# Mutants of a minibinder against MinC

The target is the probable septum site-determining protein MinC from Clostridium botulinum.

Target sequence: MHKDGVLIKGNREGINATIDMEKFASFEDMLNMLIKKLSKGKHFYKGTTLILNVNLSLIKKNDIKKLKESLLNEIELNEIIFEQLEQESNIQTKIFNGVYEGKTKFIRRTVRSGQCLNYPGNIVIIGDVNSGAEVHAAGNIIVLGSLKGSVNAGNTGNKKSIIAAFLLEPEILKIADVITISPDGLDKPRYPEIAKVKDGTIIVEPYLANKYI

Starting binder sequence: SSDFPGVEVEITGDLTEEVIIRIMRDFGDLIREAKEKGFDDLEFLAKLLEILAKIAVDADFKLKIKANLR

Modelled complex:
């Protein structure tokens, strides 16, 4: 099975496909083999989750589009999950000590006044959090843009949670049970900052100082 | 609805300060490049996945991307 570069296994959680991209001249050739193998059990796969274990550094813009279109047309899957194909031996102390609770969601949007996001993990917002917007997370909150609204990290009580932003000018910072109301940052330097709990209070430090606009 | 075209992007692993520094640096570079070159949503997603895959290898993370095919 591995000799043709696509190994498929089924279980209760769905279909696992392990893909060796080195066995294919192109993504298209891999996709054709994947569809060929999945088509053999099409009725069993309808409405299931496909877990695709592949070297994600080889995935390109058009590859995602082709994969989605082909799978919608051929197999009728419910979900596709991409997992990074691991290259190291599992023998060499690679123990995943983190439990599954370390989930981080990436969201590309601006959170506008009156909107409220809530996620039971870490949140990375690729965009801005405007005044009057709210973001709540059980873990860390990272804003890759301007944070001007209110944010609540570690809302399950995790005081080790942090809040980070490219421009940190929040209305309210809350980490676990520690709250601070930031003054207007009119005179603040323009570099990334991190907020964290130290000695029972929220402190703000430069983060990647002088490397970003 | 989703900010990526039919895809939810998640990673699983401990988000340490070192990993957060890496995310902010590398995604900062991506955001600047995307603005400069006018990336569409699929181009941005592809580059973001490339960055996350490298972080996952270096930091011993699992990266999961869920595609909503509806």
């Amino acid at each position: 099975m591995h000799k043709d570069g696509v190994l498929i296994k089924g279980n209760r959680e769905g279909i696992n496909a392990t893909i060796d991209m080195e066995k294919f001249a192109s993504f298209e050739d891999m996709l054709n083999m994947l569809i060929k193998k999945l088509s053999k059990g099409k009725h069993f796969y309808k409405g299931t989750t496909l877990i695709l274990n592949v070297n994600l550094s080889l995935i390109k813009k058009n590859d995602i589009k082709k994969l989605k279109e082909s799978l919608l047309n051929e197999i009728e899957l419910n979900e596709i999950i991409f997992e990074q194909l691991e290259q190291e031996s599992n023998i060499q102390t690679k123990i995943f000590n983190g439990v599954y609770e370390g989930k981080t969601k990436f969201i590309r949007r601006t959170v506008r006044s009156g909107q409220c996001l809530n996620y039971p993990g870490n949140i990375v917002i690729i965009g801005d959090v405007n005044s009057g917007a709210e973001v709540h997370a059980a873990g860390n909150i990272i804003v890759l843009g301007s944070l001007k609204g209110s944010v609540n990290a570690g809302n399950t009580g995790n005081k080790k949670s942090i809040i980070a932003a490219f421009l940190l000018e929040p209305e309210i910072l809350k980490i676990a049970d520690v709250i601070t109301i930031s003054p207007d940052g009119l005179d603040k330097p323009r570099y990334p900052e991190i907020a964290k709990v130290k000695d029972g209070t929220i402190i703000v430090e430069p983060y990647l100082a002088n490397k970003y606009i | 609805s989703s900010d990526f075209p039919g895809v939810e992007v998640e990673i699983t692993g401990d988000l340490t300060e070192e990993v957060i520094i890496r995310i902010m640096r590398d995604f900062g570079d991506l955001i600047r490049e995307a603005k400069e070159k006018g990336f569409d949503d699929l181009e941005f997603l592809a580059k973001l996945l490339e960055i996350l895959a490298k972080i996952a290898v270096d930091a011993d993370f699992k990266l999961k991307i869920k595609a909503n095919l509806r």

Nothing here is measured: every structure and every effect on binding is a model's prediction.

## D60W

Problem: Asp60, in a binder loop, rests against target Lys94. Should I expect D60W to boost binding?

Solution: No, expect no change. Trp60 finds no lasting partner and the pose shifts, so the large ring seems to add little. The starting design remains the incumbent.

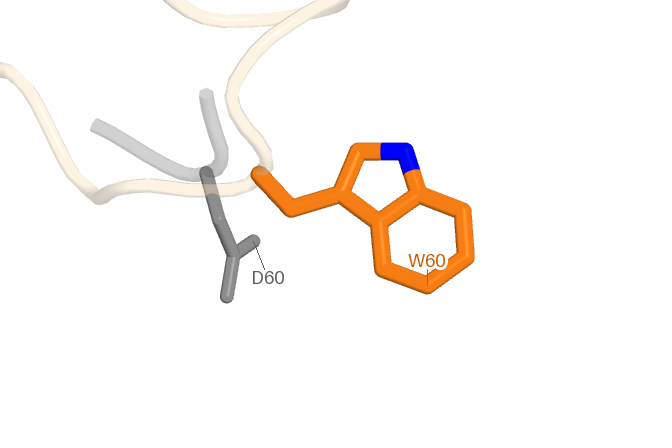
D60W, with the old binder overlaid on the new pose, the old side chain gray and the new orange; target residues, blue in other close-ups, are too distant to draw. Dashes in these pictures mark polar contacts in a single prediction; only those that persist from model to model count as bonds in the text.

## E8Q

Problem: Glu8, on the binder's first strand, grazes target Lys105. Where does E8Q stand relative to the incumbent?

Solution: Level in predicted binding, and it is not kept. Gln8 has no steady target contact, suggesting that this charge matters little.

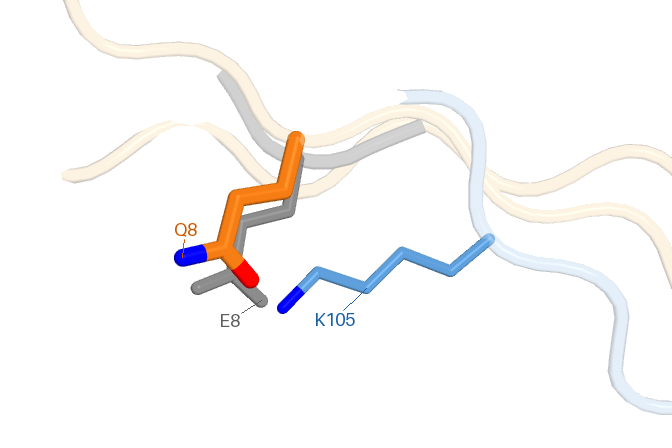
E8Q beside target Lys105.

## A67I

Problem: Ala67, on the binder's second strand, shares a backbone hydrogen bond with target Ile80. Does A67I leave affinity unchanged?

Solution: No, predicted affinity increases, and this mutant becomes the incumbent. Ile67 keeps the bond and reaches target Phe82. Its branched side chain suits a strand and probably covers hydrophobic surface that alanine leaves open.

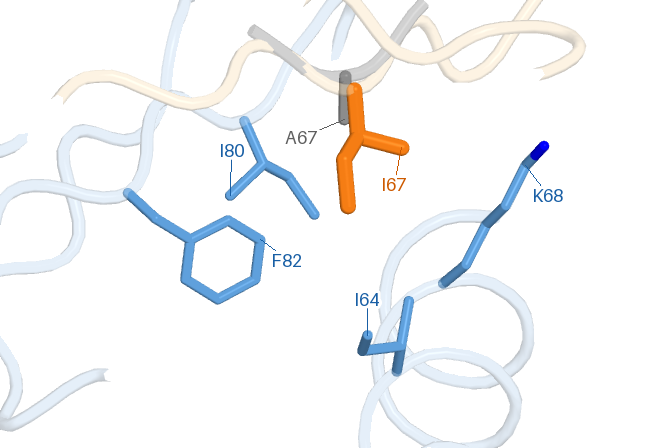
A67I among target Ile64, Lys68, Ile80 and Phe82.

## I11L

Problem: Ile11, on the binder's first strand, pairs with the backbone of target Thr104 and touches both it and Phe106. Should I expect a boost from I11L?

Solution: No, expect similar binding; the incumbent stays. Leu11 loses the packing against Thr104 but retains the backbone bond and the Phe106 contact, which apparently suffice.

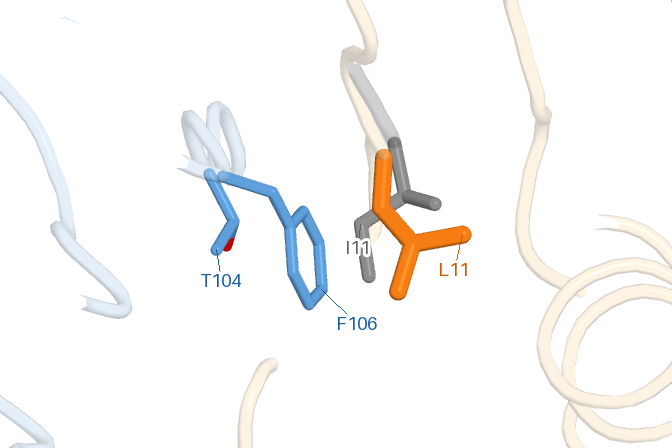
I11L beside target Thr104 and Phe106.

## F27G+I65V

Problem: Phe27, in the binder's first helix, nestles against target Phe106, Ile126 and Leu144. Ile65, on its second strand, touches target Leu56 and Phe82, pairing with the latter's backbone. Where does F27G+I65V stand?

Solution: Level with the incumbent in predicted binding, and neither mutation is kept. Gly27 only brushes Leu144, while Val65 holds Phe82 but not Leu56. The contacts do not explain why losing so much packing is tolerated.

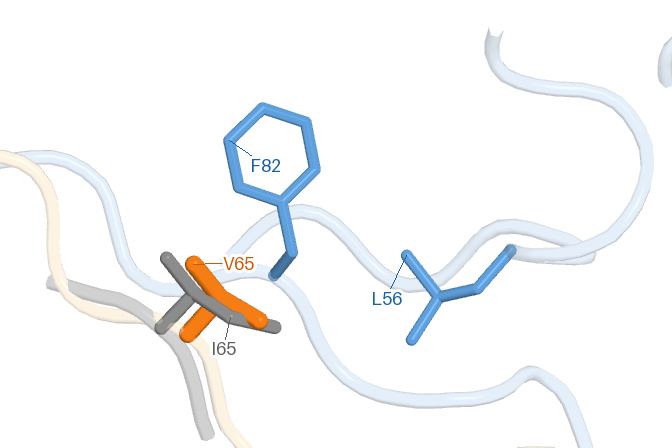
I65V beside target Leu56 and Phe82.

## D14E+L15I+F27G+K66R

Problem: In a binder loop, Asp14 lacks a steady partner, while Leu15 touches target Asn122 and hydrogen-bonds to Asn140. Binder Phe27 covers target Phe106, Ile126 and Leu144. Lys66, on the second strand, meets target Ile81 and forms a salt bridge with Glu79. Does D14E+L15I+F27G+K66R leave affinity intact?

Solution: No, predicted affinity drops, so the incumbent stays. Glu14 reaches target Phe96 and Gly98, and Ile15 trades its position's old partners for backbone bonds with target Val99 and Tyr100. Gly27 barely reaches Leu144; Arg66 keeps lysine's contacts. The rearranged loop may be costly, perhaps together with the missing ring, but no cause is isolated.

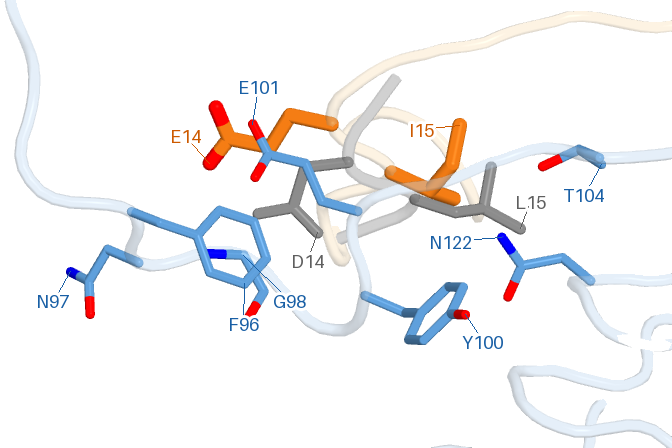
L15I and D14E with target residues including Phe96, Gly98, Tyr100 and Asn122.

## I11L+E50Q+I65V+R70N

Problem: On the binder's strands, Ile11 touches target Thr104 and Phe106, and Ile65 touches target Leu56 and Phe82. Glu50, in its second helix, grazes target Ser57, and its terminal Arg70 leans on target Asn78. Should I expect I11L+E50Q+I65V+R70N to boost binding?

Solution: Yes, a boost is predicted, and all four mutations carry forward. Gln50 settles against Ser57 and hydrogen-bonds to the backbone of target Ile59. Leu11 and Val65 keep their backbone bonds with less packing, and Asn70 touches Asn78 lightly. Glutamine can donate a hydrogen bond where glutamate cannot, which may help, but the gain belongs to the set.

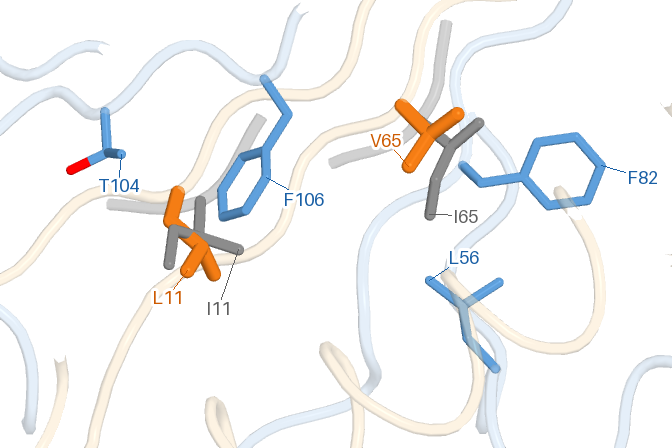
I11L and I65V with target Leu56, Phe82, Thr104 and Phe106.

## L49M+K64R

Problem: Leu49, in the binder's second helix, scarcely reaches target Leu56 and Ile64. Binder Lys64, on the second strand, lies against target Ile81. Where does L49M+K64R stand relative to the incumbent?

Solution: Ahead in predicted binding, so it takes over. Met49 fits against target Leu56 and Phe82, while Arg64 keeps Ile81 and adds a salt bridge to target Glu83. Methionine's flexible reach and the charge pairing may both contribute.

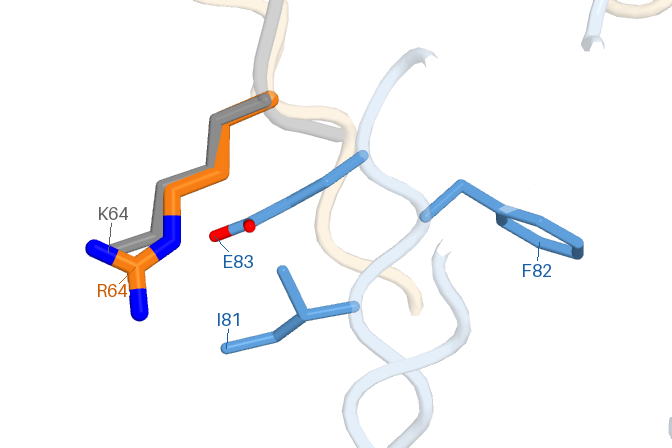
K64R beside target Ile81, Phe82 and Glu83.

## I21F+A46D

Problem: Ile21, in the binder's first helix, touches target Tyr207. Ala46, in its second, sits against target Lys60 and Lys61. Does I21F+A46D leave affinity intact?

Solution: No, predicted affinity drops sharply, and the pair is discarded. Phe21 meets target Tyr207, Ala209 and Tyr212, and Asp46 hydrogen-bonds to the Lys61 backbone. Elsewhere, binder Asp40 loses its salt bridge to Lys61, and binder Met49 leaves target Phe82. These losses may outweigh the gains, though neither mutation is tested alone.

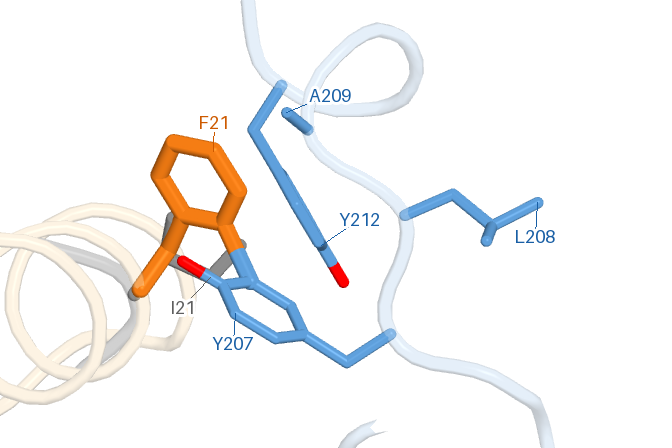
I21F among target Tyr207, Leu208, Ala209 and Tyr212.

## K66R

Problem: Lys66, on the binder's second strand, touches target Ile81 and pairs with the charge of Glu79. Should I expect K66R alone to boost binding?

Solution: No, expect no change; lysine stays. Arg66 makes the same contacts, so either positive side chain seems adequate.

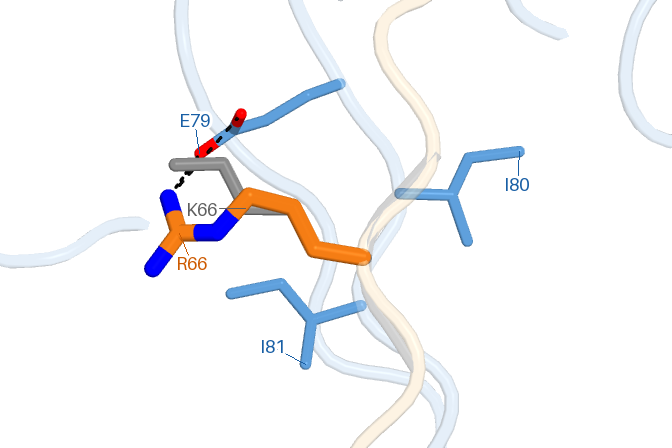
K66R beside target Glu79, Ile80 and Ile81.

## D3W+L48I

Problem: Asp3, in the binder's opening loop, touches target Arg108 and shares a backbone bond with it. Leu48, in the second helix, skims target Ile126. Where does D3W+L48I stand?

Solution: Level in predicted binding with the incumbent, which stays. Trp3 touches Arg108 without the backbone bond, and Ile48 still only skims Ile126. Neither appears to bury much useful new surface.

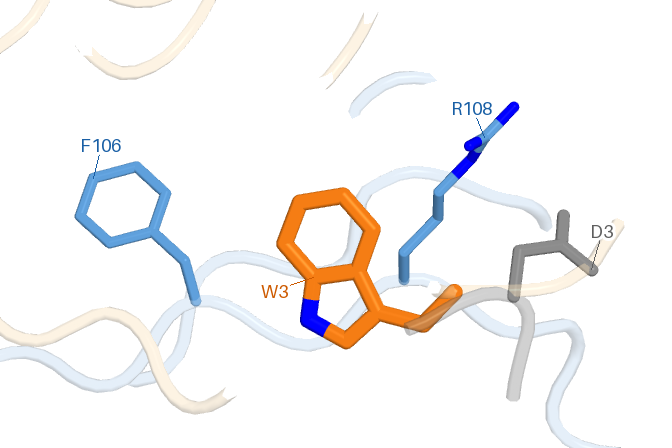
D3W beside target Phe106 and Arg108.

## F4W+L15M+L42D+D60N

Problem: In the binder's loops, Phe4 touches target Arg108, Leu15 meets target Asn122 and Asn140, and Asp60 grazes target Gln92. Leu42, in the second helix, lies against target Lys61, Ile64 and Lys65. Does F4W+L15M+L42D+D60N leave affinity intact?

Solution: Yes, predicted affinity is intact, though the mutant is not adopted. Trp4 keeps Arg108, Met15 adds target Thr104, and Asn60 makes a backbone hydrogen bond with Gln92. Asp42 exchanges leucine's packing for a salt bridge to target Lys68. Gains and losses may cancel.

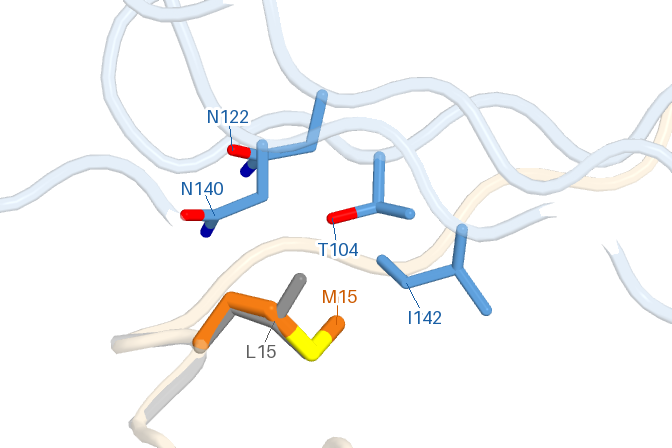
L15M among target Thr104, Asn122, Asn140 and Ile142.

## I21V

Problem: Ile21, in the binder's first helix, rests on target Tyr207. Should I expect a boost from I21V?

Solution: No, expect about the same binding; the incumbent stays. Val21 still reaches Tyr207, so isoleucine's extra carbon looks dispensable.

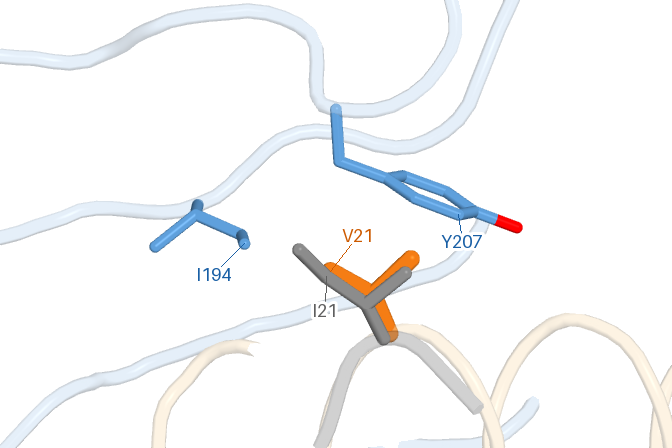
I21V beside target Ile194 and Tyr207.

## I21W

Problem: I21W replaces the same binder isoleucine, next to target Tyr207, with a large aromatic side chain. Where does this mutant stand?

Solution: Level with the incumbent in predicted binding, and it is not kept. Trp21 spreads over target Pro192, Glu193, Ile194, Pro206 and Tyr207 without evident benefit. This tolerance of size hints that I21F+A46D suffers from Asp46 or the combination, rather than from bulk at position 21.

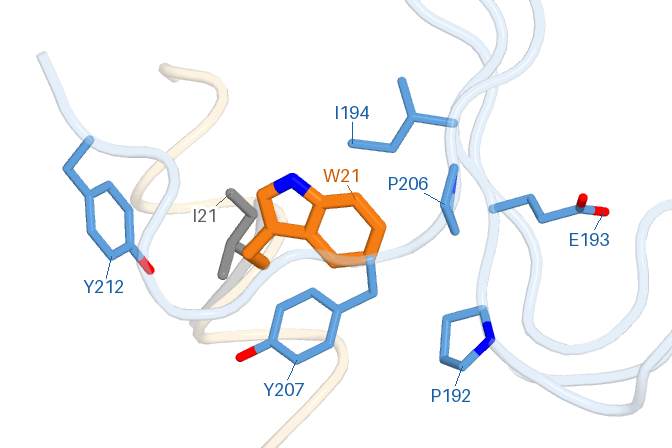
I21W among target Pro192, Glu193, Ile194, Pro206, Tyr207 and Tyr212.

## The resulting design and what MinC wants

The best design carries I11L+L49M+E50Q+K64R+I65V+A67I+R70N. It is predicted to bind far better than the start, with a confidently modelled interface.

Final binder sequence: SSDFPGVEVELTGDLTEEVIIRIMRDFGDLIREAKEKGFDDLEFLAKLMQILAKIAVDADFKLRVKINLN

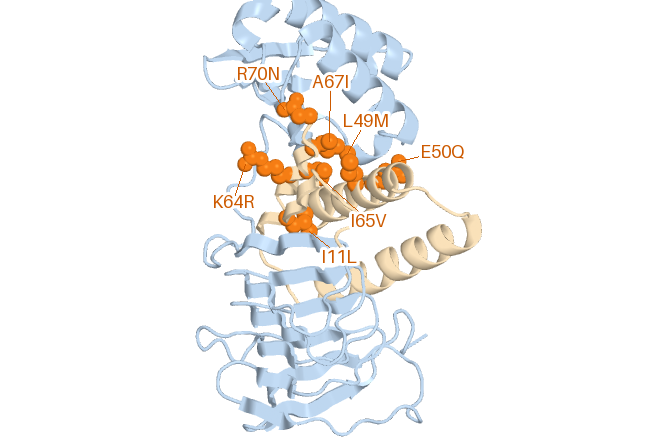
The final complex, with the target pale blue, the binder pale orange and side chains that differ from the start as orange spheres.

The predictions favor a binder that pairs backbones with two target strands: binder positions 9, 11 and 13 along target Phe106, Thr104 and Gly102, and positions 63 to 69 along target Gln84 to Asn78. Hydrophobic binder residues Ile20, Met24 and Phe44 cover target Ile142, Leu144 and Ile126, although no mutant tests them.

The clearest preference is for isoleucine over alanine at binder position 67, beside target Phe82. Flexible, hydrophobic Met49, the hydrogen-bonding amide of Gln50 and positive Arg64 are favored as parts of combinations. Either lysine or arginine at 66 suits target Glu79.

The predictions give no reason to add tryptophan at binder positions 3, 4, 21 or 60. They advise against I21F+A46D and, less strongly, D14E+L15I+F27G+K66R, both of which gain contacts while giving up established ones.